The surface covered by this nanobody lay on an AAA domain-containing protein from Segatella copri. It combined strands bearing exposed tryptophans, a rim of charged side chains, and a hydrophobic stretch of helix and loop.

Target sequence: MFNRIIIQELKQWRAKKDRKPLIMLGARQVGKTSVLQKFGEEYFEHCAYFSLNEEEGVCDIFRKTKNPLQIIEQLSYLTSEPILPQKTLLILDEIQDCPEAISAMKYFCEKTPEYVVACAGSLLGLAFGHQGFSFFLIIFNEKKDIWVKRGEEWVKR

Starting nanobody: EVQLVESGGGLVQAGGSLRLFCAASGFTFSSYHMAWLRQAPGKRREWVALILTDGGTEYADSVKDRFTISRDNAKNTVSLQMNSLKPEDTAIYFCARFLDLDDILWGQGTQVTVSS

Structure prediction before any mutation:
């Protein structure tokens, strides 16, 4: 049930013409990372995964530049997975540990929307600040109840 | 016209309890996730607790099992019950309305001071 609902939302998100970067927020043990990886494996040719709390060099890339193509090039050196427009799901996990990566999502949306980027993390770990930019948000709790933002309200799925 | 008004703060001894209240107006309260944030002196504002539209809750690790967030959609209120208070809980506490990472609204805050 939980995985099917999330996969439905991810498929709808991927198909949006004006797709915003996705961020999944919730407790770690509810499986948000594994659902994103399963989605990448099933619906993309490639899936590139980076954990921002476990891979020291990854956040440094986001600190050095805001240019999405430069970021993609540097990330490509850290994985054997090709990072290709439309064909690769780029997963940035533990996003709260790298505020620079959160800030960079605006530029991916504006300059390189052909790259499909999904983030996961904890809401209660995020640093505060206006990003000047909105996300496609999925929030879920320890009981695996799911909320998706629709316009100016939260819709339980 | 959107307003969030916190109350119930004060001075309390370590180990004590305090209950905070938030009155919300100017928006469709039941359609928003609500939260409590706090800001200790010299520190950044941080999440304390989140309550979803249907009453589901999430807590920062530092307050889990000591604090309880609740909401009353009929009265447009959010509460925070704080038990087993520690000096490190000293902060200004803010009620917040959450829609997006760039759309978080909070009130003026209420001071909580926990003395040793």
């Amino acid at each position: 049930m939980f995985n099917r609902i999330i996969i439905q939302e991810l498929k709808q998100w991927r198909a949006k013409k004006d797709r915003k970067p996705l961020i999944m927020l919730g407790a770690r043990q509810v499986g948000k990372t594994s659902v994103l990886q399963k989605f990448g494996e099933e619906y993309f040719e490639h899936c590139a995964y980076f954990s921002l709390n476990e891979e020291e060099g990854v956040c440094d890339i986001f600190r050095k530049t805001k240019n999405p193509l430069q970021i993609i090039e540097q990330l490509s050196y850290l994985t054997s997975e090709p990072i290709l427009p439309q064909k690769t799901l780029l997963i940035l996990d533990e996003i709260q540990d790298c505020p620079e990566a959160i800030s960079a999502m605006k530029y991916f949306c504006e300059k390189t929307p052909e790259y499909v980027v999904a983030c996961a993390g904890s809401l209660l770990g995020l640093a505060f600040g206006h990003q000047g930019f909105s996300f496609f948000l999925i929030i879920f709790n320890e009981k695996k109840d799911i909320w998706v933002k629709r316009g100016e309200e939260w819709v339980k799925r | 016209e959107v307003q969030l008004v916190e109350s119930g703060g004060g001075l309390v001894q370590a180990g004590g309890s305090l209950r905070l209240f938030c009155a919300a107006s100017g928006f469709t309260f039941s359609s928003y996730h609500m939260a409590w944030l706090r800001q200790a002196p010299g520190k950044r504002r941080e999440w304390v607790a989140l309550i979803l539209t249907d009453g589901g809750t999430e807590y920062a690790d530092s307050v889990k099992d000591r604090f309880t967030i609740s909401r009353d959609n009929a009265k447009n209120t959010v509460s925070l019950q704080m038990n087993s208070l520690k000096p490190e809980d000293t902060a200004i506490y803010f009620c917040a309305r959450f829609l997006d990472l760039d759309d978080i609204l909070w009130g003026q805050g209420t001071q909580v001071t926990v003395s040793s």

Numbering is sequential along each chain and follows no antibody scheme. At the start, the binder's CDR1 and CDR2 loops covered target W147 and W154, its CDR3 reached from target K149 across to F135 and F128, and its framework residues L37, R45 and W47 gathered around target F128.

Every structure and outcome here was predicted by computer, with binding judged by how a model rated the interface, and nothing was measured. In each round, a script made substitutions in the best binder so far, called the reference.

## Round 1: L99A/L101Y

In CDR3, L99 lay against target K149, E152 and E153, and L101 against target L126 and F135. The variant scored below the starting design, which remained the reference. It could not be placed reliably on the target, so no contacts explained the loss. Alanine may have offered too little surface, or tyrosine may have suited a hydrophobic site poorly.

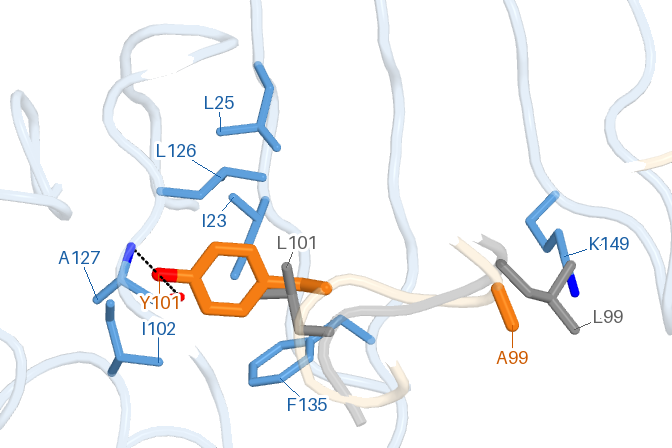
L99A/L101Y near target L126, F135 and K149, with old side chains in gray, new ones in orange and target residues in blue. Each close-up shows one of several predicted models, with close polar atoms joined by dashes; a bond that most other predictions lack is treated as absent in the text.

## Round 2: L52Y/L99H

L52 in CDR2 touched target N141 and W147, while L99 faced the charged rim. Computed binding went up, and the variant became the reference.

Y52 kept both neighbors and also reached target I139. H99 made hydrogen bonds with target K149 and E152. A broader ring plausibly covered the strands better, and a polar side chain probably suited the rim, although their contributions could not be separated.

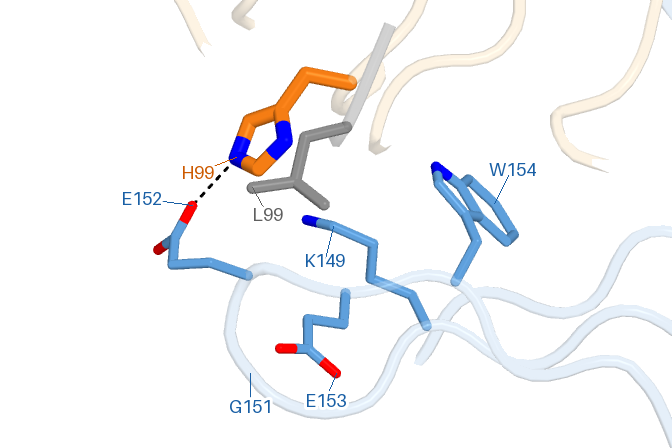
L99H beside target K149, E152, E153 and W154.

## Round 3: Y59D/I104F

Y59 in CDR2 had no lasting contact with the target, and I104 in CDR3 touched target L126. Predicted binding was essentially unchanged, so neither substitution was kept. D59 also found no steady partner, while F104 met target F128, perhaps just trading one hydrophobic contact for another.

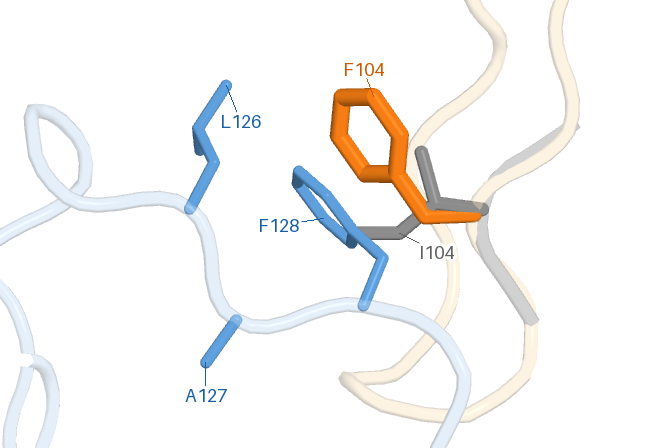
I104F with target L126, A127 and F128.

## Round 4: Y52E/F98M

Y52 covered target I139, N141 and W147, and F98 in CDR3 sat among target L126, L137, I139 and W154. The result was a large predicted loss, with no dependable model of the complex. Removing both rings and bringing a charge to a mostly nonpolar patch probably undermined the center of the interface.

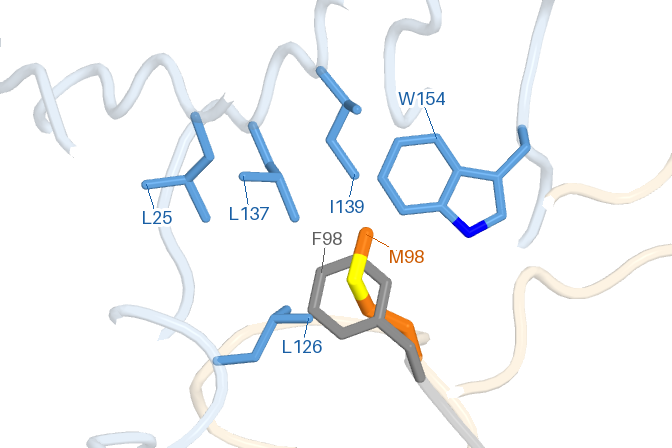
F98M among target L126, L137, I139 and W154.

## Round 5: D54S/L101Y

D54 in CDR2 touched target W147 and formed a salt bridge with target K156, while L101 contacted target I23, L126 and F135. This pair scored far below the reference, and its position on the target was uncertain. Serine cannot preserve a salt bridge, and L101Y had already appeared in a losing pair, so either could have been responsible.

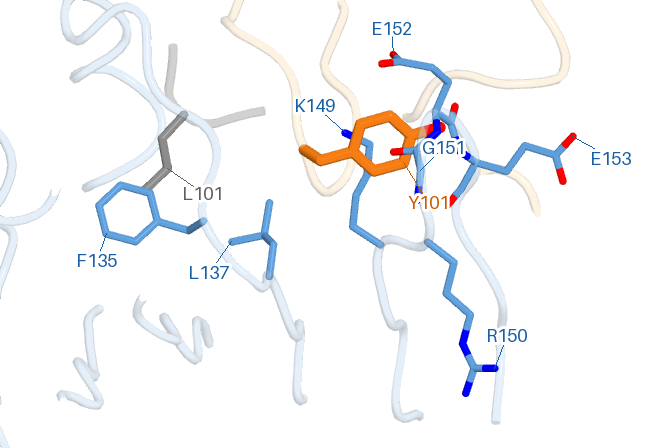
L101Y, with the variant laid onto the reference's pose, near target F135, L137 and K149.

## Round 6: H33I/I104T

H33 in CDR1 rested against target W147 and W154, and I104 against target L126. Computed binding went down. I33 retained only W154, and T104 had no steady partner. The likely cost was lost packing, since isoleucine lacks a flat ring and threonine is smaller and more polar than the residue it replaced.

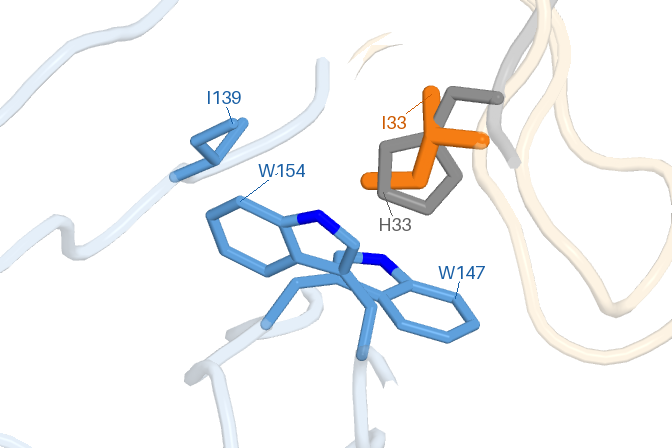
H33I beside target I139, W147 and W154.

## Round 7: H99T/L101I

H99 was hydrogen-bonded to target K149 and E152, and L101 occupied the hydrophobic site by target F135. These substitutions were predicted to impair binding severely, and no trustworthy arrangement emerged. Both introduced branching next to the backbone, which may have disturbed CDR3, and threonine may also have been too short for histidine's hydrogen bonds.

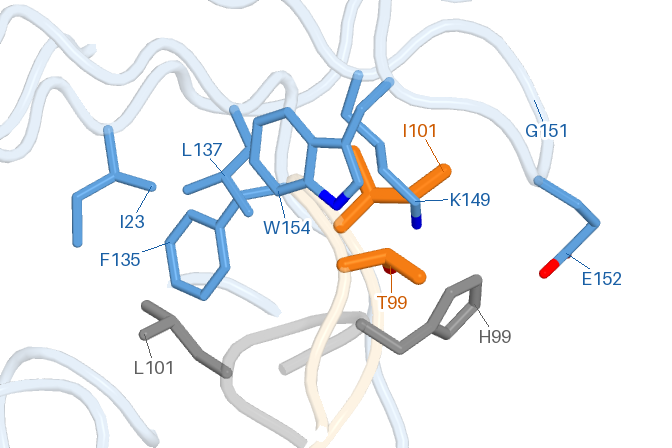
H99T/L101I, superimposed on the reference's pose, with target I23, F135, K149 and E152.

## Round 8: Y52R/D54E

Binder Y52 and D54 both touched target W147, with D54 also paired to target K156. Computed binding fell steeply, leaving the new contacts unresolved. Arginine may have been a poor replacement for an aromatic face, and glutamate, though still acidic, may have carried its charge too far out.

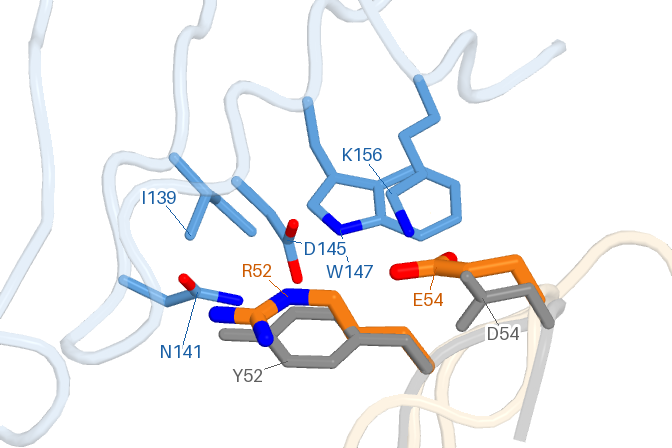
Y52R/D54E, laid onto the reference's pose, near target N141, D145, W147 and K156.

## Round 9: S31V/Y52L

S31 in CDR1 only grazed target W154, whereas Y52 spanned target I139, N141 and W147. The variant scored far below the reference and had no reliable placement. Losing the tyrosine ring probably contributed, but the starting design had accommodated L52, so the size of the loss remained unexplained.

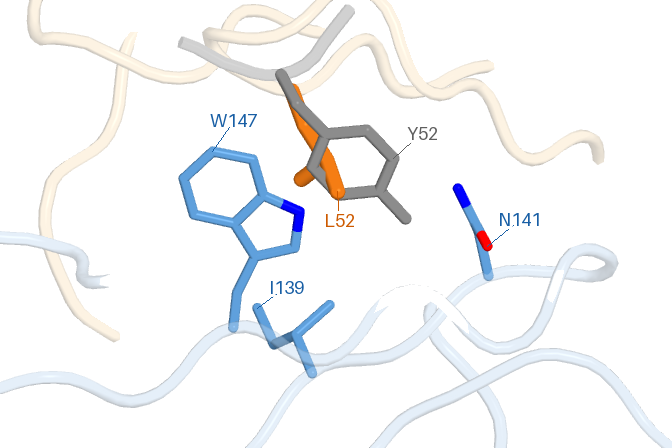
Y52L with target I139, N141 and W147.

## Round 10: Y52L/H99F

Y52 lay across the target's strands, and H99 bonded to target K149 and E152. A predicted loss followed. L52 touched only target N141. F99 lay along the rim and made a backbone hydrogen bond to target W154, but lacked histidine's bonds to K149 and E152. Both changes plausibly gave up what round 2 had added.

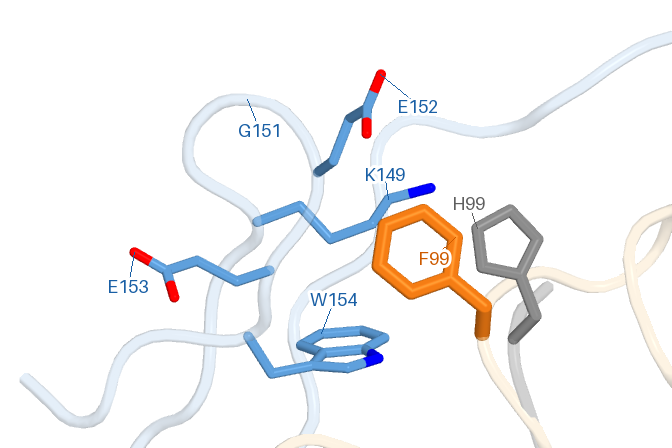
H99F against target K149, E152, E153 and W154.

## Round 11: F98Y/D102E

F98 contacted target L126, L137, I139 and W154, while D102 in CDR3 made a hydrogen bond to the backbone of target F133. The pair was predicted to impair binding. Y98 kept only I139, and E102 touched F133 without the hydrogen bond. Even an added hydroxyl or methylene, it seemed, could upset the fit.

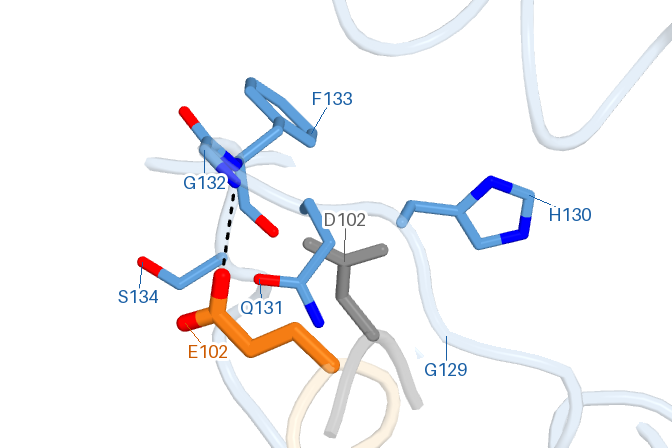
D102E beside the target loop from G129 to S134.

## Round 12: T57L/D102H

T57 in CDR2 had no regular partner, and D102 bonded to the backbone of target F133. Computed binding dropped sharply, and the complex could not be modelled with confidence. Losing the aspartate was a plausible cause, though an effect of L57 on the shape of CDR2 could not be excluded.

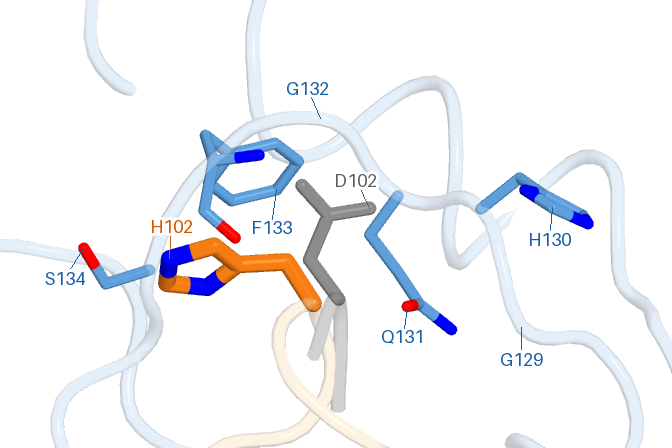
D102H near target H130, Q131, F133 and S134.

## Round 13: S31R/H33F

S31 made only glancing contact with target W154, and H33 touched both W147 and W154. The predicted gain was large, making this variant the reference.

R31 formed a salt bridge with target E153, and F33 kept both tryptophans. Elsewhere, binder L37 and R45 gained contact with target F128, and binder F98 with target L123. Complementary charge at the rim and a more hydrophobic ring on the tryptophans may both have helped, but neither was tested alone.

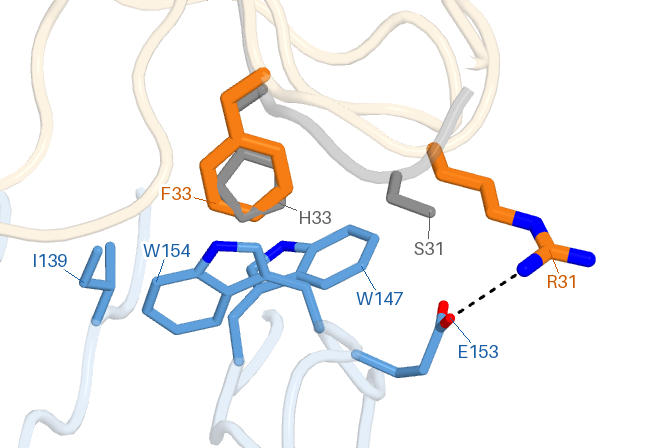
S31R/H33F with target W147, E153 and W154.

## Round 14: H99F/D102I

H99 now made hydrogen bonds with target K149, E152 and W154, and D102 touched target F133 and S134. The variant scored far below the new reference.

F99 kept only the backbone hydrogen bond to W154, I102 spread onto target H130 and Q131, and binder R31 lost its salt bridge. Added nonpolar contact apparently could not replace the polar interactions.

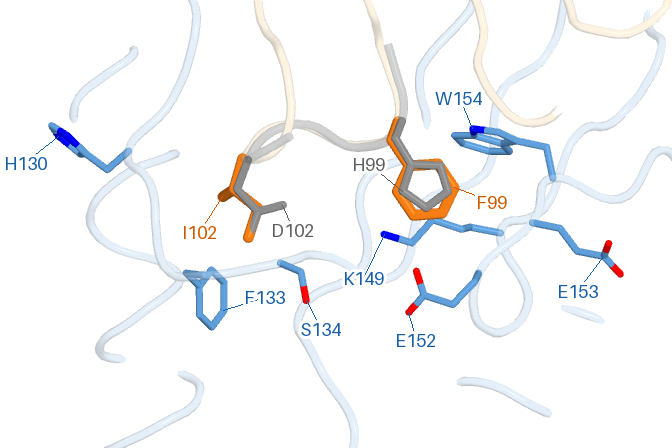
H99F/D102I among target H130, F133, S134, K149, E152 and W154.

## Round 15: F33Y/D54T

F33 rested on both target tryptophans. D54 touched target W147 and paired with K156, although it also sat near the like-charged target D145. There was a large predicted loss, and no clear binding geometry. The salt bridge may have been worth more than any relief from repulsion, or the tyrosine hydroxyl may have fitted poorly.

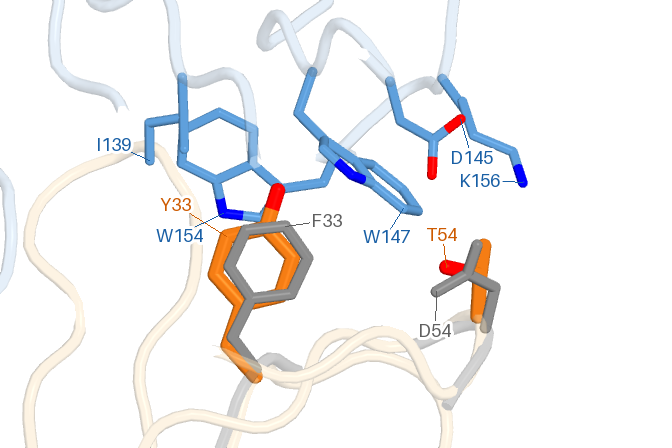
F33Y/D54T, overlaid on the reference's pose, with target D145, W147, W154 and K156.

## Round 16: Y59D/I104F

In this reference, Y59 lightly brushed target L124, and I104 touched target F128. The pair was predicted to improve binding and was carried forward.

D59 stayed marginal, and F104 met F128, possibly benefiting from contact between aromatic rings. Binder W47 gained contact with target L123 and H99 rearranged its bonds along the rim, while binder F98 lost target I139 and W154. These shifts did not clearly explain the gain. The same pair had been neutral in round 3, suggesting that its value depended on the intervening CDR1 substitutions.

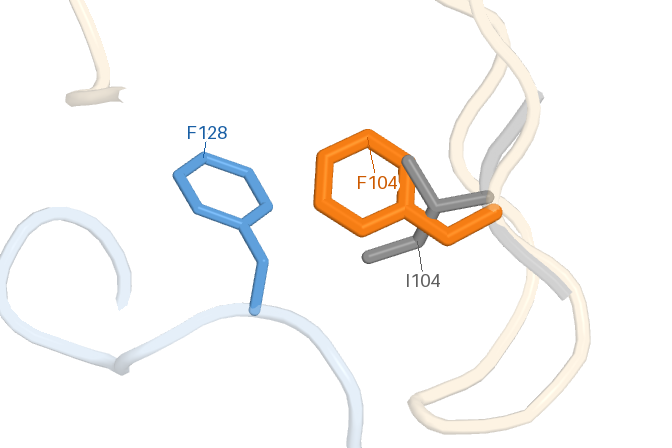
I104F beside target F128.

## What the predictions favored

The best design carried S31R/H33F/L52Y/Y59D/L99H/I104F from rounds 2, 13 and 16. Its predicted binding was far above that of the start, and its interface was modelled with confidence.

Final nanobody: EVQLVESGGGLVQAGGSLRLFCAASGFTFSRYFMAWLRQAPGKRREWVALIYTDGGTEDADSVKDRFTISRDNAKNTVSLQMNSLKPEDTAIYFCARFHDLDDFLWGQGTQVTVSS

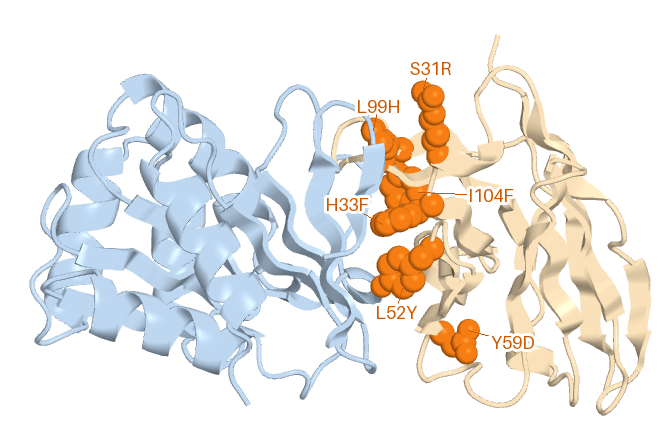
The whole final complex, with the target in pale blue, the binder in pale orange and side chains that differ from the start as orange spheres.

The predictions favored aromatic side chains over the target's hydrophobic patches: binder F33 on W147 and W154, binder Y52 across I139, N141 and W147, and binder F104 joining L37, R45 and W47 around target F128. The retained F98 and L101 supplied nonpolar contact with target L123 and F135, respectively.

At the rim, they favored complementary polar groups. Binder R31, D54, K64 and D100 paired with target E153, K156, E142 and K149, respectively, while H99 supplied hydrogen bonds and the short, acidic D102 lay beside target F133 and S134.

Because substitutions came in pairs, the warnings for individual binder positions were tentative. The predictions argued against removing the rings at 33 and 52, placing tyrosine at 33, 98 or 101, replacing the aspartates at 54 and 102, and putting a small or purely hydrophobic side chain at 99.